Mutations in a nanobody modelled against a Bacillales IrrE N-terminal-like domain-containing protein

A tryptophan on one of the target's helices, flanked by hydrophobic and charged side chains, marked the site examined here. The target was an IrrE N-terminal-like domain-containing protein from Bacillales, possibly a single domain of it. Binding was never measured, and all structures and effects came from structure prediction.

Target sequence: MKLSYTPTPLETWISHFYKQLGIKTPEELDEHRIARSLGIHLFYKEIPSMAYEFGRFKSITIDKRLPSLVQREHFYHELCHILRHSGRQLMMPAAFRELQEWDARNFTRYAALPLHMLKNYDYKQPEILDILSEQFKVTPELCSDRLLRIKSKLSCNPIRFIS

Starting nanobody sequence: QVQLQESGGGLVQAGGSLRLSCAASGSSFSFNAMGWYRQAPGKQRELVAHSFDDGDTSYADSVKGRFTISRDNAKNTVYLQMNSLKPEDTAVYYCNAARFDPPFGIDLYWGQGTQVTVSS

Predicted starting complex, target first:
């Protein structure tokens, strides 16, 4: 029997999104570059991280009291709100906020650790989480969560039998 | 076109159990989330539980440990097992399904609701 990973639609979209921005390697995942390319104003302040949009003005504020790796995760989280939850989605009743936050957590995993950049690592080595954390500049916990969810999908993918 | 059909509501004594079901039809796609919301008279609709297509679940604090959400993807159906029911669980329970479609936001679909009444 053979198991394979099929990218989700969001993973495919993110790879295309990065390609359009010329972002191909982990070193090119730079929040200042991404924000500039999208016309998003990026701030670091001693307040909770947030996304803001009014008319054509868009901003992300990152809580600078957080460790640097966590600040990077907050960038992707708020970026999701700008890209996917703005406009009509901001008018949704508060009861649906959990769905938006789940989507932002999911987006963070995929955008911080894009599938097309994960292909050439040795996942058997004991240092793999530290290597990914250093390369992608996010926490080892996020790296572990990403890998666990990829592995789980490999185990859950249907195995096709030709009879 | 998408239709969500709830079942399993009713009247139950405090401490009892109910199992709600919601079957989705009329969709050519899978949902990223299915779940349950509830609305008591004079109150805002509130989240009860979500089941996500990655295996994650979430629960309102007021139901953690008592309610369990599950999915049967083959039947496109979500279930809510409600144990240790309390009078404050009395509400209309609404099935919800969500699709997260790039680059668009979140599409929401709703059932008509099923009454759950918990008596003392």

Numbering was sequential along each chain, without an antibody scheme, and all mutations were in the binder. At the start, the binder's F52 and F100 lay against the target's W102 and L99, while its D54 and D56 paired with nearby arginines. Its Y37, L108 and W110 covered the target's F96.

In round 1, A33V, F100Y, P102T and P103T were predicted to compromise binding severely. No reliable complex emerged, so the new contacts were unknown. The binder's A33 had grazed target L99, F100 had rested on target L99, W102 and D103, and both prolines had met target W13. Replacing prolines may have loosened CDR3, but no single mutation could be blamed.

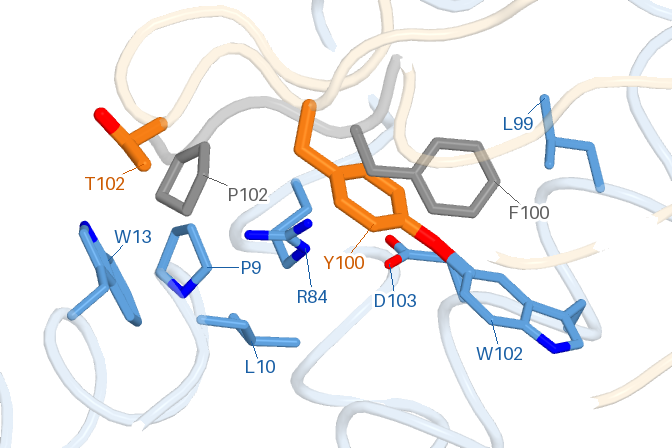
F100Y and P102T near target W13, L99 and W102, with old side chains gray, new ones orange and target residues blue. Here and below, any dashes link polar atoms that lie close in one sampled model; only those that persist from model to model count as bonds in the text.

Round 2 combined F52L, D54N, F100Y and F104W, which greatly weakened the predicted interaction and left the binder's placement uncertain. Both phenylalanines on target W102 were altered, and asparagine lacked the charge D54 had offered target R109 and R149. The binder's F104 had only brushed target R84.

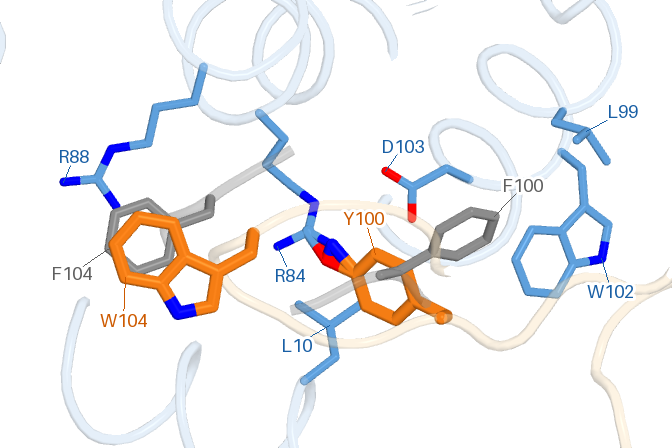
F100Y and F104W near target R84, L99 and W102.

When A33W, F52I and D54Q were introduced in round 3, predicted affinity fell sharply, with no dependable pose. The binder again gave up a ring on target L99 and W102 and an acid beside the arginines, and tryptophan may have been too bulky for position 33.

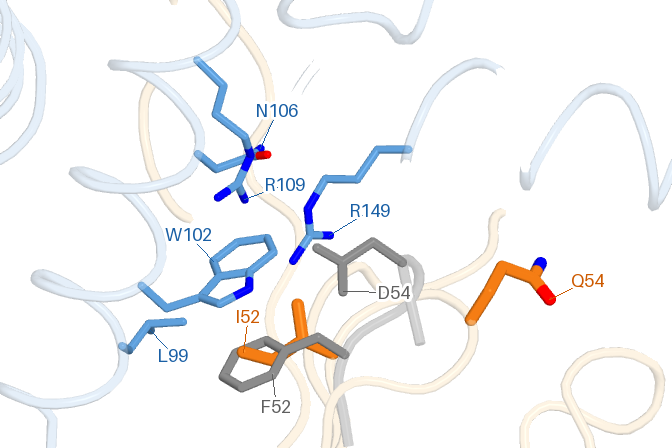
D54Q and F52I near target W102, R109 and R149.

In round 4, the binder with D56L, F100V, F104W and G105L was predicted to fall far short of the starting design, and could not be docked convincingly. Leucine could not reproduce D56's salt bridge to target R149, valine had less reach than F100, and bulk was added near target R84.

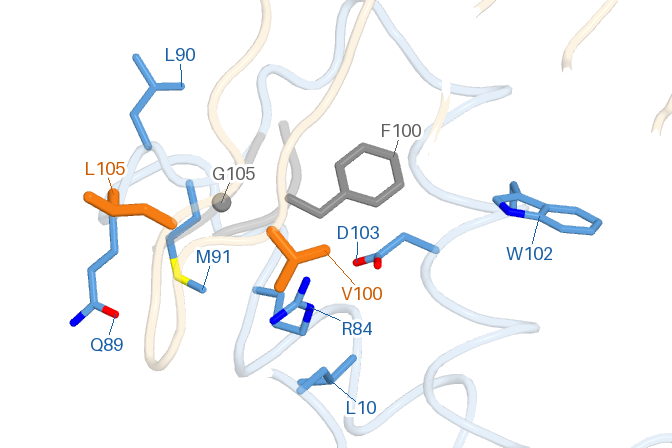
F100V and G105L near target R84, Q89 and W102.

With D56E and D101E in round 5, the complex was expected to be more stable. The binder's D56 had paired with target R149, whereas the longer E56 lay against target W102 and reached R105. E101 lightly touched target R84, where D101 had lacked a steady partner. The binder also gained hydrogen bonds from D54 to target W102 and from the P103 backbone to target R84, though some hydrophobic packing was lost. Extra reach with unchanged charge plausibly helped, and both mutations were carried forward.

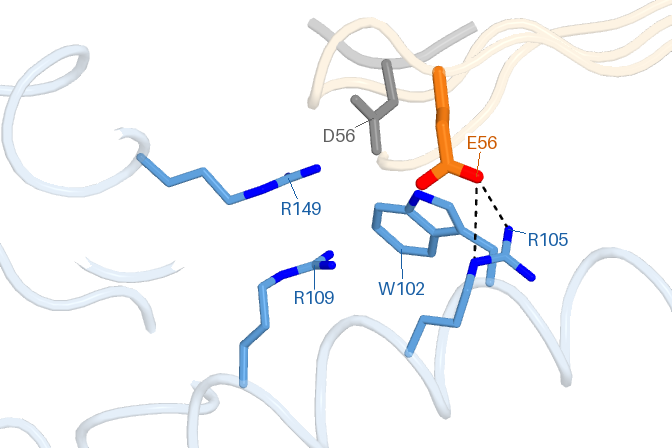
D56E near target W102, R105 and R149.

Round 6 added S58K and F104L, and the predicted result was a loss of binding. The binder's K58 replaced a hydrogen bond to target E98 with a salt bridge, but L104 only skimmed target L83 and R84, where phenylalanine had packed on R84. The lost packing may have outweighed the new charge pair in this setting.

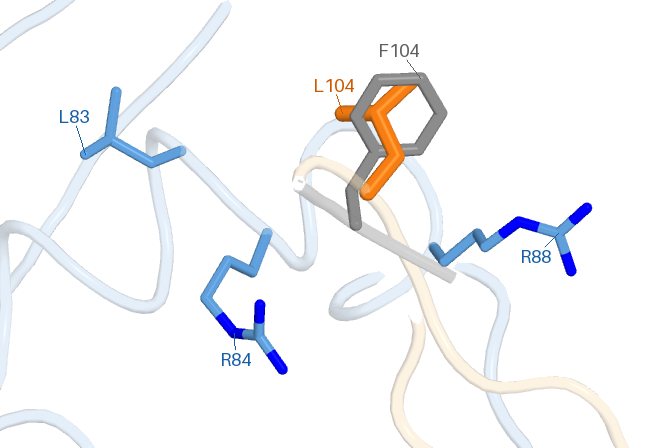
F104L near target L83 and R84.

F100Y and F104S, in round 7, were predicted to impair binding badly, and no trustworthy pose remained. Serine removed the ring that had rested on target R84, while tyrosine brought a hydroxyl toward the largely hydrophobic surface of target L99 and W102.

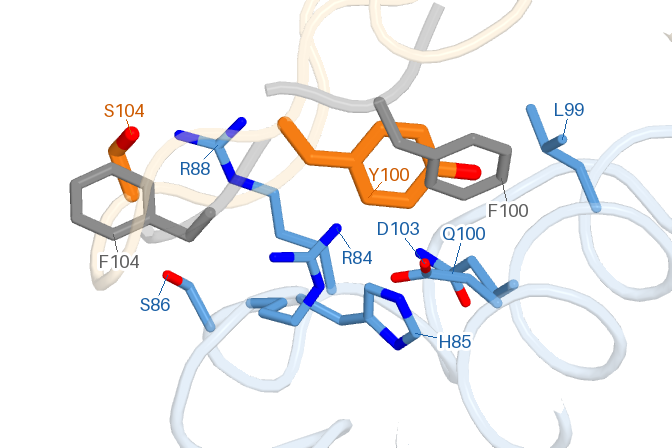
F100Y and F104S near target R84, L99 and D103.

Round 8 tested D54H, F100V and D107G, which markedly weakened the modelled interaction. H54 still touched target R149 but lost the salt bridges to R109 and R149 and the hydrogen bond to target W102. V100 met target L10 and W102 but no longer L99 or D103. Binder position 107 had no steady partner either way. New hydrogen bonds elsewhere apparently did not compensate.

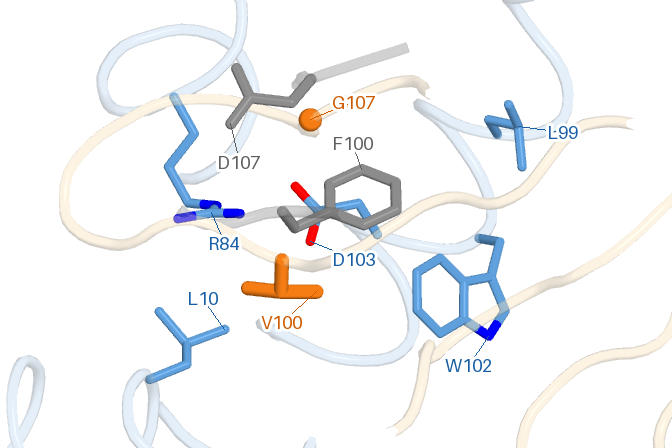
F100V and D107G near target L10, L99 and W102.

When F52W, F100I and E101S were made in round 9, computed affinity dropped steeply and the pose became unreliable. One ring on target L99 and W102 was enlarged and the other exchanged for a beta-branched side chain, possibly spoiling their joint fit. The binder's E101 had made only slight contact with target R84.

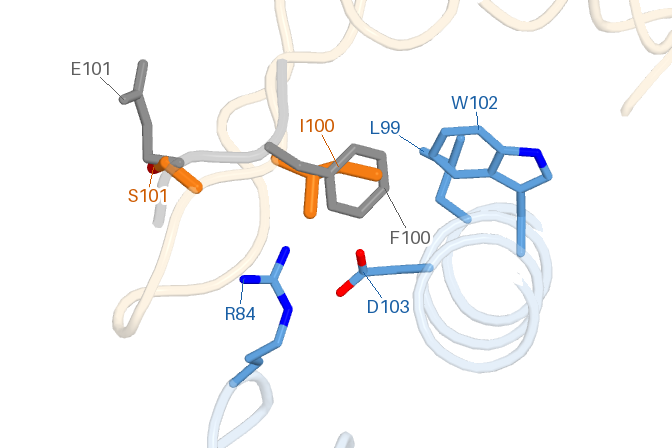
F100I and E101S near target R84, L99 and W102.

In round 10, the binder with F52I and L108M was predicted to perform far below the best design so far, without a credible pose. Both replacements stayed hydrophobic, which suggested that shape mattered, either for the flat F52 ring on target W102 or for L108 against target F96.

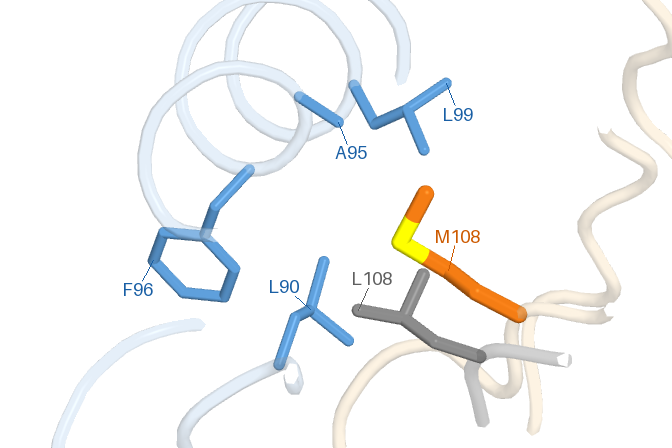
L108M near target A95, F96 and L99.

With A33P, D53R, D107N and L108P in round 11, the complex was expected to be much less stable, and no clear arrangement was found. Prolines could have distorted the binder's backbone near target L99 and F96. D53R also placed a positive charge close to the target's arginines.

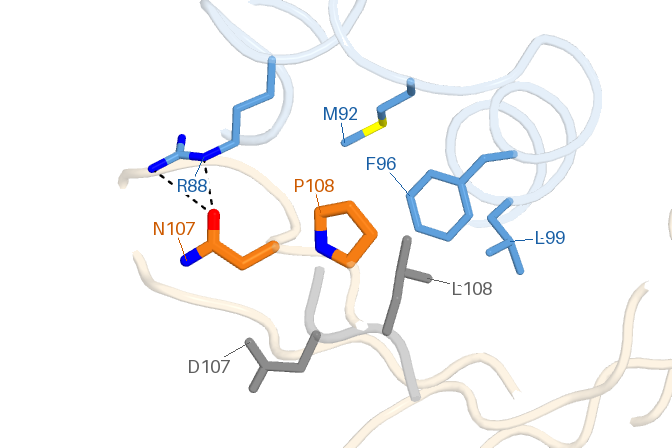
L108P and D107N near target M92, F96 and L99.

Round 12 brought A98E, F104L and L108H, for a large predicted loss of binding and no secure pose. The binder's A98 and L108 had touched target L99 and F96, hydrophobic partners probably ill suited to polar replacements. The ring against target R84 was also removed.

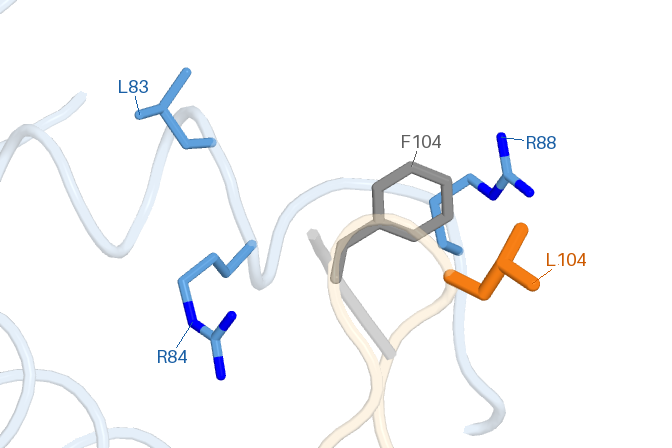
F104L, laid onto the earlier design's pose, near target L83 and R84.

E56D, S58Y and F104L, in round 13, were predicted to harm binding greatly, leaving the docking unresolved. The binder's acid at 56 was shortened, perhaps withdrawing it from target R105 and W102. A bulky ring replaced the serine bonded to target E98, and F104 again lost its ring.

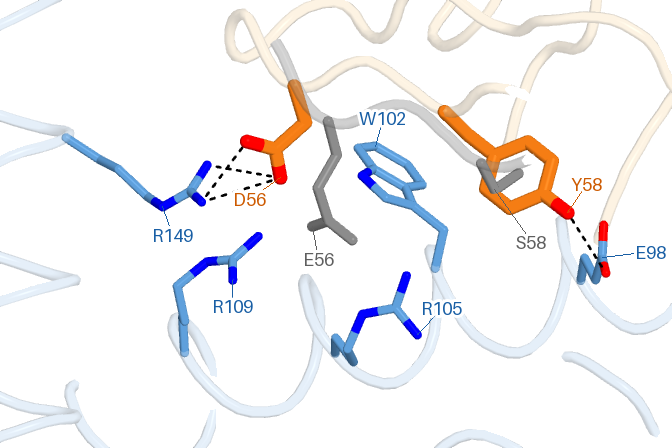
E56D and S58Y near target E98, W102 and R105.

Round 14 combined S30N, F100L and P102A, which strengthened the predicted interaction. L100 kept the phenylalanine's contacts with target L99, W102 and D103, so a ring was evidently dispensable there. A102 touched target P9 and L10 instead of P9 and W13, while binder position 30 remained without a steady partner. The binder's Y37 regained target F96, and its E101 backbone bonded to target R84. CDR3 may have settled more comfortably, and all three mutations were kept.

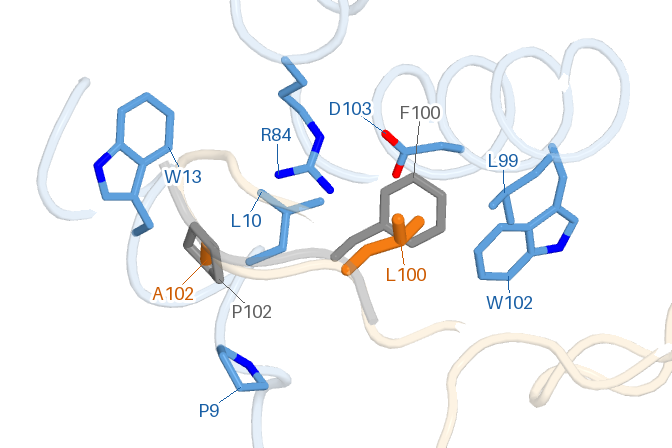
F100L and P102A near target P9, L10, L99 and W102.

When S28N, F29Y, F52I and P103S were introduced in round 15, predicted affinity fell far, with no reliable placement. The binder's S28 and F29 had scarcely reached target F161. The likelier causes were the loss of the F52 ring and of P103, which had packed on target W13 and bonded to R84 through its backbone.

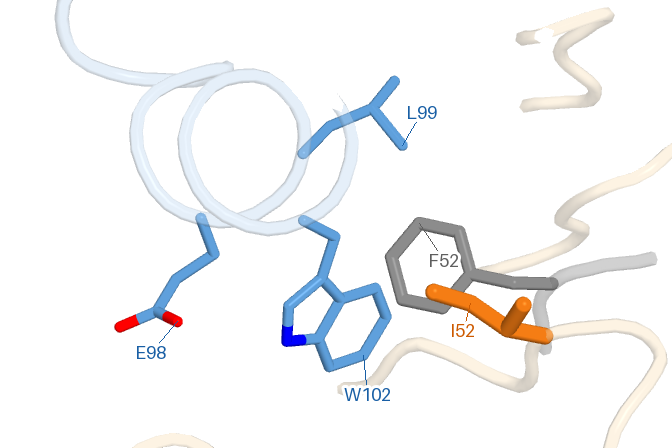
F52I near target E98, L99 and W102.

In round 16, the binder with S58K, F104L and L108N was predicted to trail the best design so far by a wide margin. The pose shifted, K58 hardly reached target E98, and L104 grazed target R84 where phenylalanine had packed on Q89. N108 still met target F96, though an amide probably suited that ring less well. The binder's L100 and A102 lost target L99 and P9, respectively.

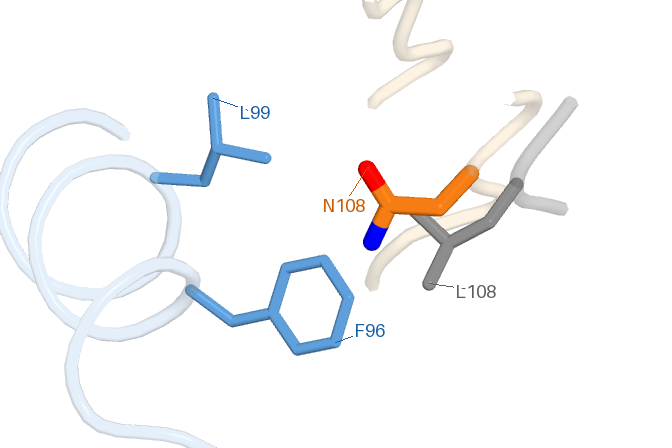
L108N near target F96 and L99.

With S58K, R99N, F104L and G105T in round 17, the complex was expected to gain stability. K58 turned a marginal contact with target E98 into a salt bridge, and L104 moved from target Q89 to the more hydrophobic W13. The binder's T105 brushed target R84, while N99, like the arginine before it, had no steady partner. Its L100 backbone bonded to target R84 and its E101 to target T8, although salt bridges from D54 to target R109 and from E56 to target R149 disappeared. All four mutations were retained. Since S58K and F104L had fared poorly together before, their value seemed to depend on the surrounding loop.

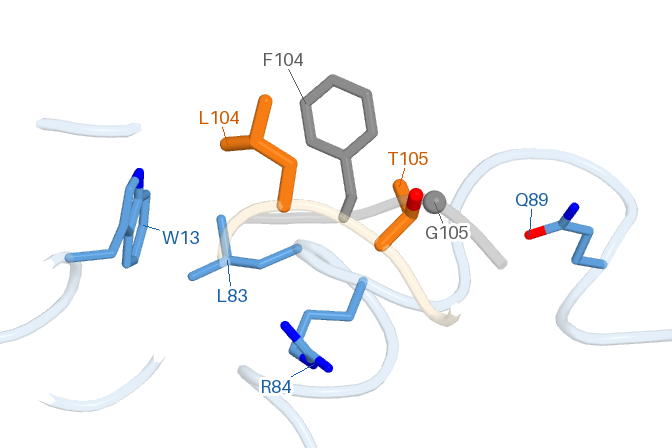
F104L and G105T near target W13, R84 and Q89.

Round 18 tried L100I, A102G and I106F, and the predicted result was a large loss of binding. Binder positions 100 and 102 kept their backbone bonds to target R84, and F106 added target M92 and L99 to the isoleucine's partners, H85, Q100 and D103. The contacts did not explain the decline.

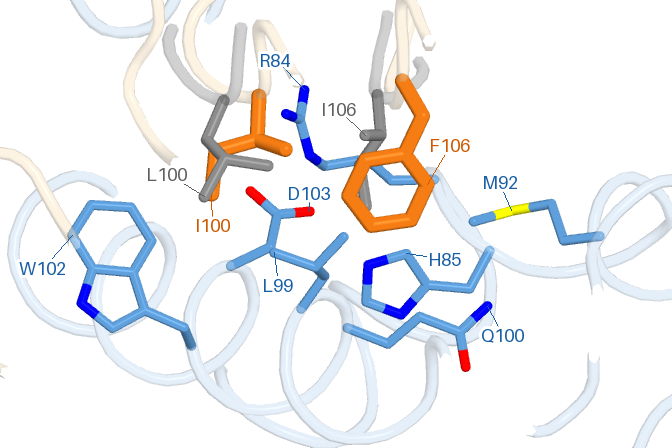
I106F and L100I near target R84, M92, L99 and W102.

The best design overall came from round 17. It carried S30N, D56E, S58K, R99N, F100L, D101E, P102A, F104L and G105T, and was predicted to bind far better than the start, with a confidently modelled interface.

Final nanobody sequence: QVQLQESGGGLVQAGGSLRLSCAASGSSFNFNAMGWYRQAPGKQRELVAHSFDDGETKYADSVKGRFTISRDNAKNTVYLQMNSLKPEDTAVYYCNAANLEAPLTIDLYWGQGTQVTVSS

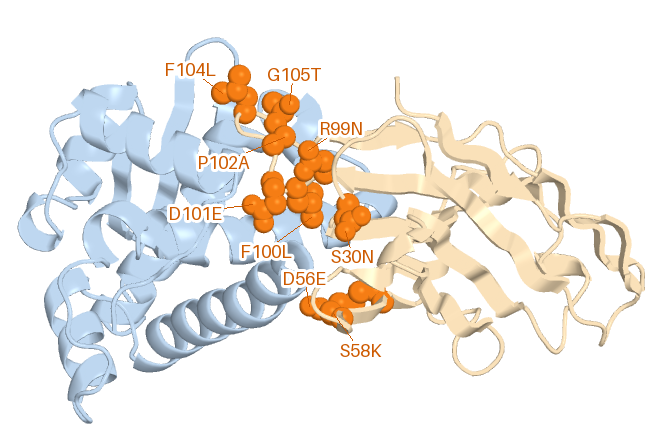
The whole final complex, with the target pale blue, the binder pale orange and side chains differing from the start as orange spheres.

The predictions favored hydrophobic cover of target L99 and W102, supplied by the binder's F52 and L100, with H50 and N32 alongside. Around this core they favored D54 facing target R149, E56 facing target R105 and, given a suitable CDR3, K58 facing target E98. In CDR3, the binder's E101 hydrogen-bonded to target T8, N106 and Y110, its P103 and L104 covered target W13, and its I106 rested on target H85, Q100 and D103. The backbone of binder positions 100, 102 and 103 held target R84, while the binder's Y37 and W110 covered target F96.

The predictions disfavored designs that replaced the binder's F52, D54, P103 or L108, or put tyrosine, valine or isoleucine at its position 100. Because mutations always came in groups, these preferences applied most securely to the combinations tested.